# Fitting a minibinder to an arginine-rich patch of an ArsR regulator

Arginine poses a double problem for a binder: its tip is positively charged, while its stem is hydrocarbon. The site in this study, on an ArsR-family DNA-binding transcriptional regulator from Actinomycetes, mixed several arginines with polar and hydrophobic side chains. All structures and binding effects described here were computed, not measured.

The target sequence: MTEVDVEDPSEWAARFALLGDETRLRLLTAMHARPGLGVGELAARAGIGENAASQALRVLRHAGWVSAERDGRVVRYFLRNDAIVHRILHDILGAHHAATPDEPLG

The starting minibinder, 91 residues long: SEAEEIIERYQERFEGVEFKEEGQKANIFEQIANIYNDAVESGQSVEEFREDFELLAEEQYPYFVSEEVADEVFEILDELLEELVAAFEEQ

Structure prediction before any mutation:
């Protein structure tokens, strides 16, 4: 078996640096659980201020993990349908959110 | 810097503009400065800078005390954006 799907180590280092931030992880978790939230509700779910949430979402958008969709006067945020971020959240967050049997849907 | 002088000038145009929360004006302009500086340091395109600016501006909408205040603020921010774009293109 070759390592044909192994990405460049510098790209992985950048991904881990992005994931090494609690604020960004909380936002990604909230978007994974409920797509299409605005910055205010994302900030509330992450337990941070809206300026911090807005800045973190901008970083995640530029990294290609998050997209913003304008709906009139509302900006809605989504995880991009890119496999690697989604898989990391699913595998890691499933372990952290298995506190009750009725909800953690990926 | 040129961007800092531009931003300071536009902050003065917000004198008397009422926001729902104290400090919101300063926070908006602080984030605009951060967006500009990050765009320059990262070598972003003008389109990426515009998008970041416009999303920040639109996200402020729920925090204006009225539609009339929002319209006034957006007009000022549109002017600010074009001056910052001109400064950014000279980088």
């Amino acid at each position: 078996m070759t390592e044909v799907d192994v990405e460049d180590p510098s790209e992985w280092a950048a991904r881990f640096a992005l994931l090494g931030d609690e604020t960004r992880l909380r936002l990604l978790t909230a978007m994974h659980a409920r797509p299409g939230l605005g910055v205010g509700e994302l900030a509330a779910r992450a337990g941070i201020g809206e300026n911090a949430a807005s800045q973190a979402l901008r970083v995640l958008r530029h990294a290609g993990w998050v997209s913003a969709e304008r709906d009139g006067r509302v900006v809605r945020y989504f995880l991009r349908n890119d496999a690697i971020v989604h898989r990391i959240l699913h595998d890691i967050l499933g372990a952290h959110h298995a506190a009750t049997p009725d909800e953690p849907l990926g | 810097s040129e961007a800092e002088e531009i931003i300071e000038r536009y902050q003065e145009r917000f004198e008397g503009v009422e926001f729902k929360e104290e400090g919101q004006k300063a926070n908006i302009f602080e984030q605009i400065a951060n967006i500009y500086n990050d765009a320059v340091e990262s070598g972003q395109s003008v389109e990426e800078f515009r998008e970041d600016f416009e999303l920040l501006a639109e996200e402020q909408y729920p925090y204006f005390v009225s539609e009339e205040v929002a319209d006034e603020v957006f007009e000022i921010l549109d002017e600010l954006l074009e001056e910052l774009v001109a400064a950014f293109e000279e980088q």

At each step, a script made one or two substitutions in the binder, starting from the baseline, meaning the best design so far.

## Along the target's helical face

The first step paired Glu48Trp with Tyr63Glu, and predicted affinity was far lower. Trp48 lay against the target's His62, as glutamate had. Tyr63, however, had hydrogen-bonded to the target's Glu50, and its replacement put two negative charges close together. That repulsion plausibly outweighed salt bridges gained elsewhere, though the tryptophan may have shared the blame.

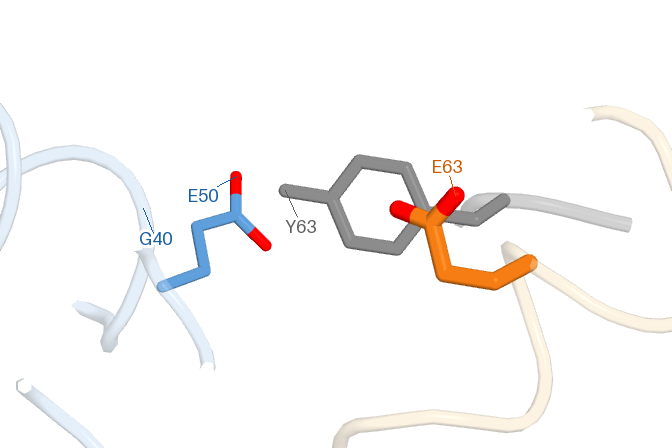
Tyr63Glu near the target's Gly40 and Glu50, with the old side chain in gray, the new one in orange and target residues in blue. Throughout, dashed lines are the polar contacts of just the one model drawn; the text goes by what most predictions agree on, which may be fewer bonds.

Gln31Glu left predicted binding about the same and was not kept. The side chain gave up packing against the target's Asn51 for a salt bridge to its Arg58, apparently an even trade.

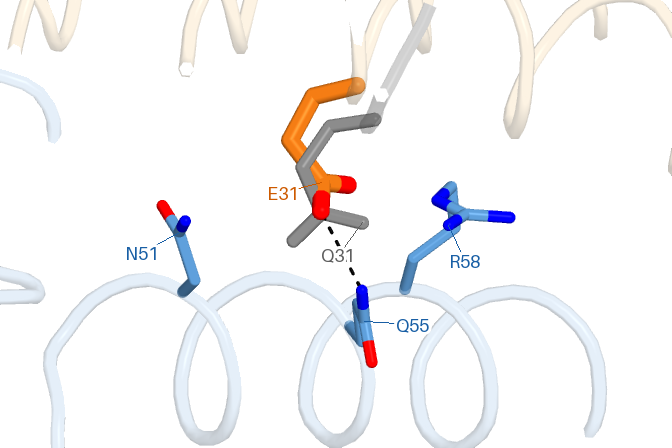
Gln31Glu beside the target's Asn51, Gln55 and Arg58.

With Gln31Phe and Ile35Met together, the modelled interface deteriorated sharply. Position 31 moved from the target's Asn51 to its Ser54 and Gln55, while Met35 kept isoleucine's contact with target Arg58. An aromatic ring may have suited those polar neighbors poorly, or flexible methionine may have supported the arginine less well; this step could not separate the two.

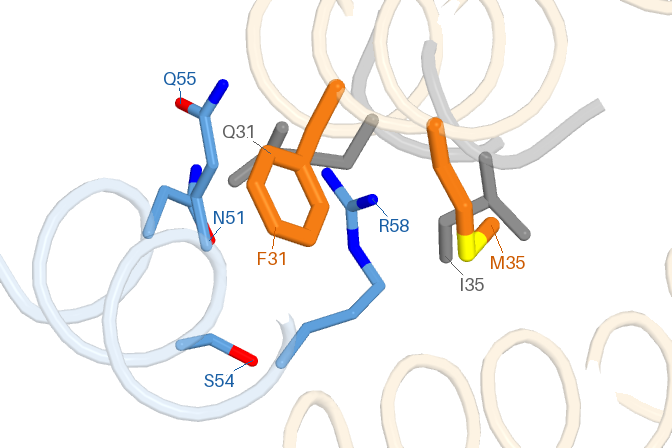
Gln31Phe and Ile35Met with the target's Asn51, Ser54, Gln55 and Arg58.

Asp52Glu scored far below the baseline. Both acids packed against the target's Arg58 and His62, formed a salt bridge with its Arg61 and hydrogen-bonded to the histidine, so the contacts did not explain the loss. Perhaps the extra methylene made the same arrangement more strained.

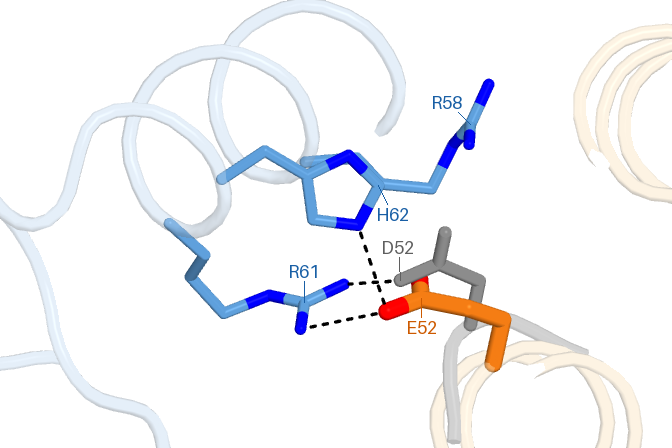
Asp52Glu among the target's Arg58, Arg61 and His62.

## Between the helical face and the strands

Glu59Phe sent computed binding steeply down. Glutamate had rested against the target's Val39, Val75 and Tyr77 and hydrogen-bonded to the tyrosine. Phenylalanine could not supply that bond, a possible cause, but the variant could not be placed reliably enough to read its contacts.

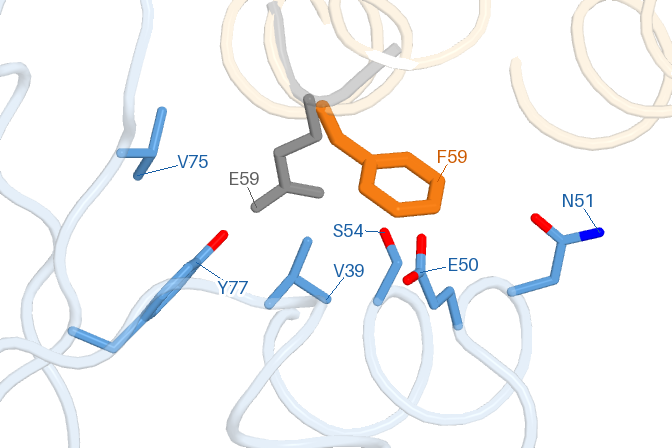
Glu59Phe with target residues including Val39, Val75 and Tyr77.

The combination of Glu48Leu and Phe74Glu was predicted to improve binding. Leu48 stayed against the target's His62. Phe74 had only grazed target Arg73, whereas Glu74 formed a salt bridge with it, as the binder's Asp71 now did too. The binder's Leu55 also gained contact with target Arg70. Acids around a loop arginine made chemical sense, although this step alone could not assign the credit. Both substitutions entered the baseline.

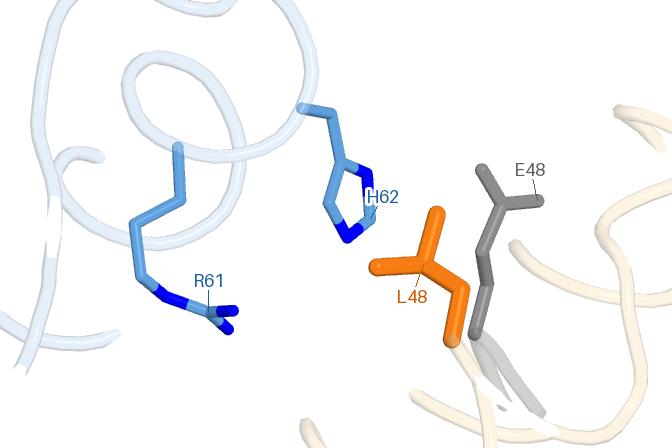
Glu48Leu next to the target's Arg61 and His62.

Ile35Glu was predicted to impair binding severely. Isoleucine had packed against the target's Arg58, and the variant gave no trustworthy model of the complex. An acid might seem a natural partner for arginine, but this position may have needed a branched, nonpolar surface.

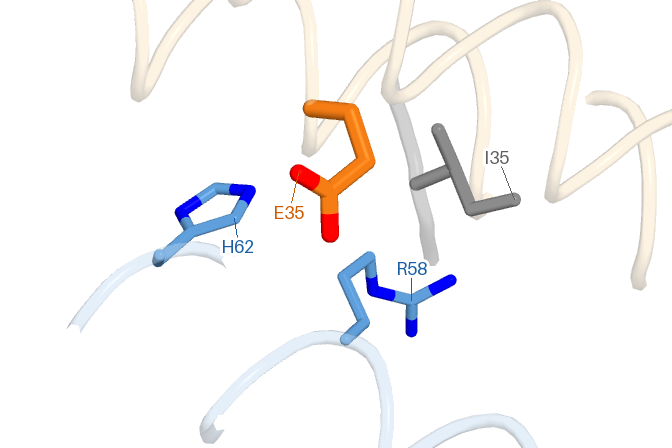
Ile35Glu with the target's Arg58 and His62.

After Glu58Leu, computed binding went up. The binder's glutamate had packed against target Arg70 and formed a salt bridge with it. Leucine lost the charge pair but reached across the target's Arg70, Arg73 and Val75, while the binder's Glu59 lost contact with that valine. Broader packing over arginine stems and a hydrophobic strand residue seemed to be worth more than the salt bridge. Leu58 was carried forward.

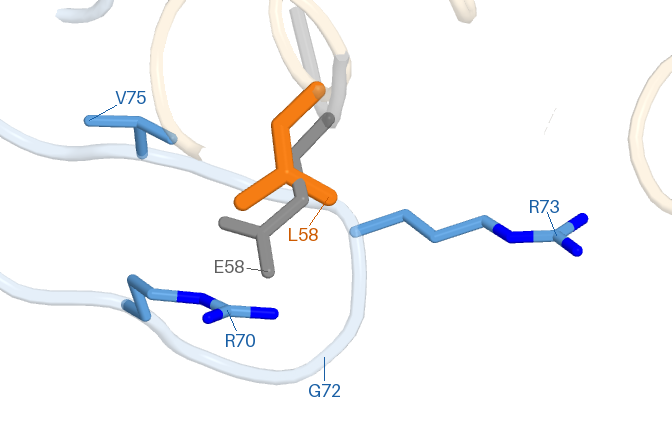
Glu58Leu beside the target's Arg70, Gly72, Arg73 and Val75.

The reversion Leu48Glu scored level with the baseline, so leucine stayed. Either residue lay against the target's His62, and the binder's Glu59 regained contact with target Val75. This indifference suggested that Phe74Glu had supplied the gain in the earlier pair.

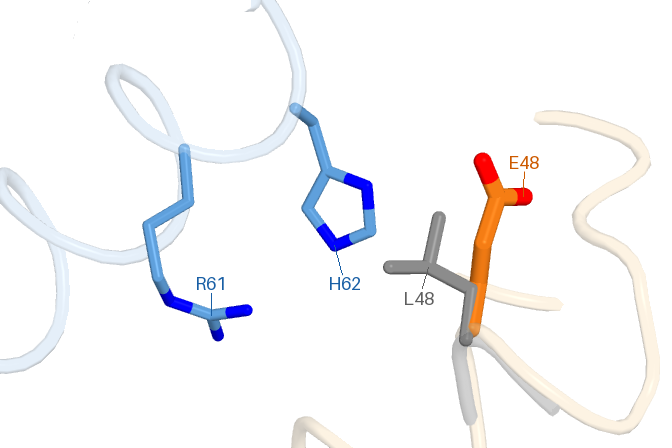
Leu48Glu next to the target's Arg61 and His62.

Leu55Tyr made little difference to predicted affinity and was set aside. Tyrosine kept leucine's packing on the target's Arg61, Ala68 and Val75 and added a hydrogen bond to the alanine's backbone. It lost contact with target Arg70, however, and the binder's Gln31 lost a hydrogen bond to target Asn51. The gains and losses may have cancelled.

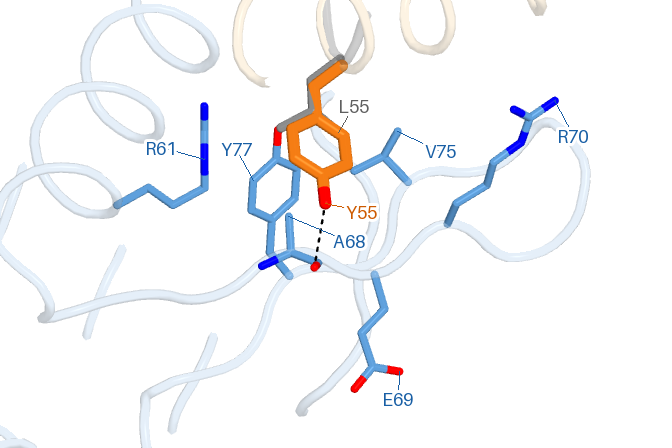
Leu55Tyr among target residues including Arg61, Ala68, Arg70 and Val75.

## Near the target's Arg73 and Ser54

Glu67Lys and Asp71Leu together left computed binding essentially unchanged, and neither was retained. Glu67 had only brushed the target's Arg73, and lysine found no lasting partner. Leu71 hardly reached that arginine, so aspartate's salt bridge was gone. It seemed dispensable, perhaps because the binder still had Glu74.

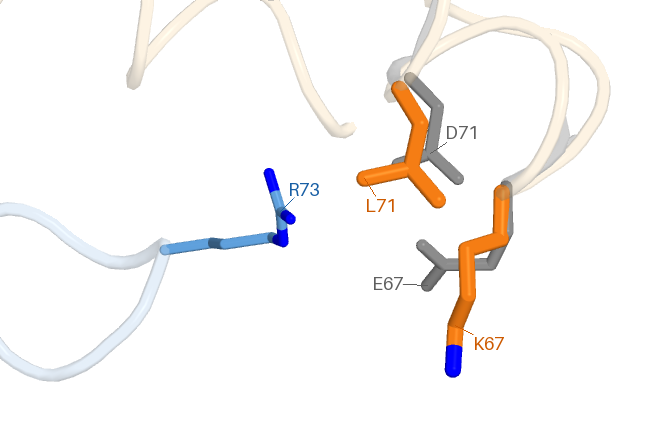
Asp71Leu and Glu67Lys with the target's Arg73.

Leu56Val scored about the same as the baseline and was dropped. Both side chains made only glancing contact with the target's Ser54. That serine swapped a hydrogen bond with the binder's Glu59 for one with its Gln31, among other small rearrangements.

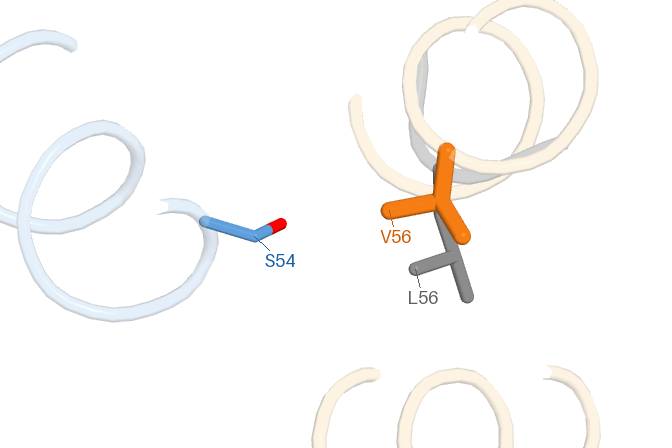
Leu56Val near the target's Ser54.

With Leu56Phe, the modelled interface improved. The ring also scarcely touched the target's Ser54, so direct contact did not explain the gain. Elsewhere, the binder's Glu51 settled against target Arg61 and its Glu59 against target Val75, while hydrogen bonds to the target's Asn51 and Ser54 disappeared. The larger side chain may have adjusted how its helix sat, in a way valine could not. Phe56 joined the baseline.

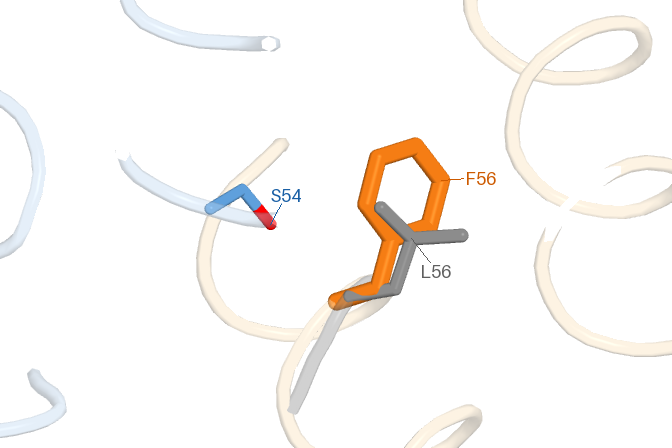
Leu56Phe near the target's Ser54.

## The strand surface and the rim by target His62

Predicted affinity was much lower with Glu59Ile. Isoleucine held on to the target's Val75 but lost its Val39 and Tyr77, including the hydrogen bond. The binder's Leu55 and Leu58 also lost packing, and a salt bridge gained between its Asp38 and target Arg58 evidently did not compensate.

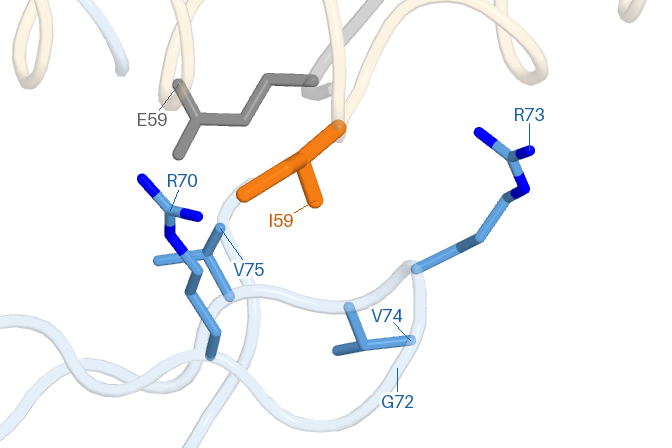
Glu59Ile with target residues including Arg70, Arg73 and Val75, the old binder overlaid on the new pose.

Gln44Asn had no appreciable effect on computed binding, and glutamine remained. Either amide in this binder loop only skimmed the target's His62, so there was probably little to gain or lose.

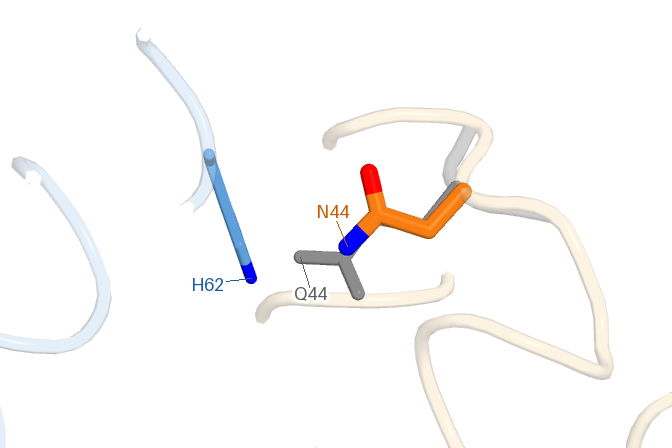
Gln44Asn near the target's His62.

Leu58Thr scored on a par with the baseline, which kept its leucine. Threonine still covered the target's Arg70, Arg73 and Val75 and added its Val74, while the binder's Glu54 lost a salt bridge to target Arg70. A smaller, partly polar residue apparently served as long as it spanned this patch.

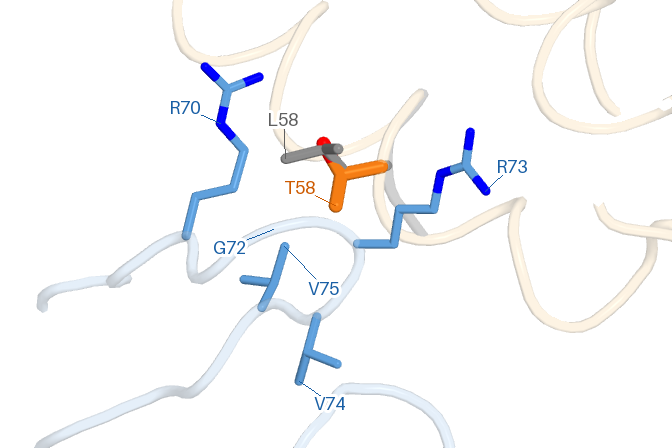
Leu58Thr beside the target's Arg70, Gly72, Arg73, Val74 and Val75.

Glu59Trp made the modelled interface deteriorate badly. Tryptophan lay against the target's Arg70 and Val75, without glutamate's hold on its Val39 and Tyr77. The binder shifted, gaining contacts on the helical face while its Glu54, Leu55 and Leu58 lost their interactions with target Arg70. As with phenylalanine and isoleucine, hydrophobic bulk seemed no replacement for a slender hydrogen-bond acceptor.

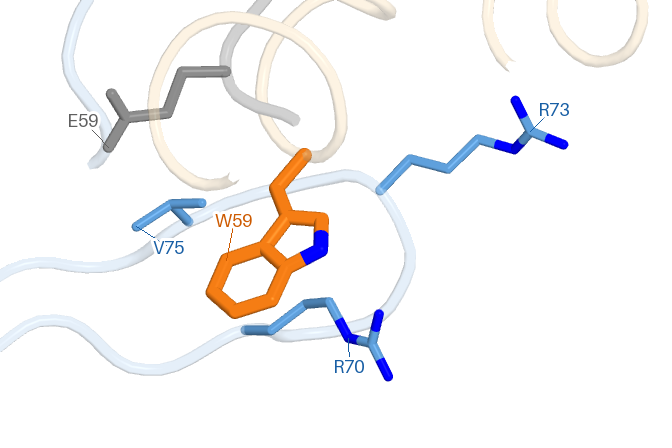
Glu59Trp with the target's Arg70, Arg73 and Val75, the old binder overlaid on the new pose.

## The whole interface

The best design carried Glu48Leu, Leu56Phe, Glu58Leu and Phe74Glu. Its predicted binding was far better than that of the starting design, and its interface was modelled with confidence.

Its sequence: SEAEEIIERYQERFEGVEFKEEGQKANIFEQIANIYNDAVESGQSVELFREDFELFALEQYPYFVSEEVADEVEEILDELLEELVAAFEEQ

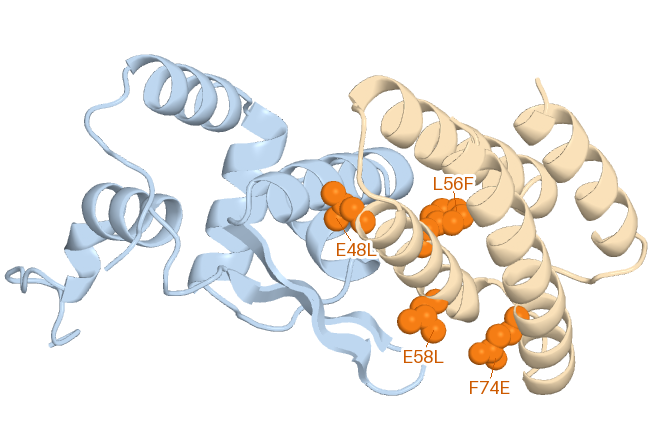
The final complex, with the target in pale blue, the binder in pale orange and side chains that differ from the start as orange spheres.

The predictions favored a binder helix anchored by two particular acids: Asp52, facing the target's Arg58, Arg61 and His62, and Glu59, hydrogen-bonded to its Tyr77. Between them, they favored uncharged packing on the target's strands, with leucine or tyrosine at binder position 55 and leucine or threonine at 58. Phenylalanine at 56 helped, probably indirectly. On the flanks, they favored keeping Ile35 against target Arg58 and, by inference, placing an acid at 74 beside target Arg73. Binder positions 44, 67 and 71 tolerated the substitutions tried, and 48 accepted leucine or glutamate.

The changes to avoid, by these predictions, were hydrophobic replacements for the binder's Glu59, a longer acid at 52, glutamate at 35 and, less certainly, an acid at 63 facing target Glu50. For all its arginines, the modelled site rewarded negative charge only in particular places, and elsewhere preferred side chains that packed against them.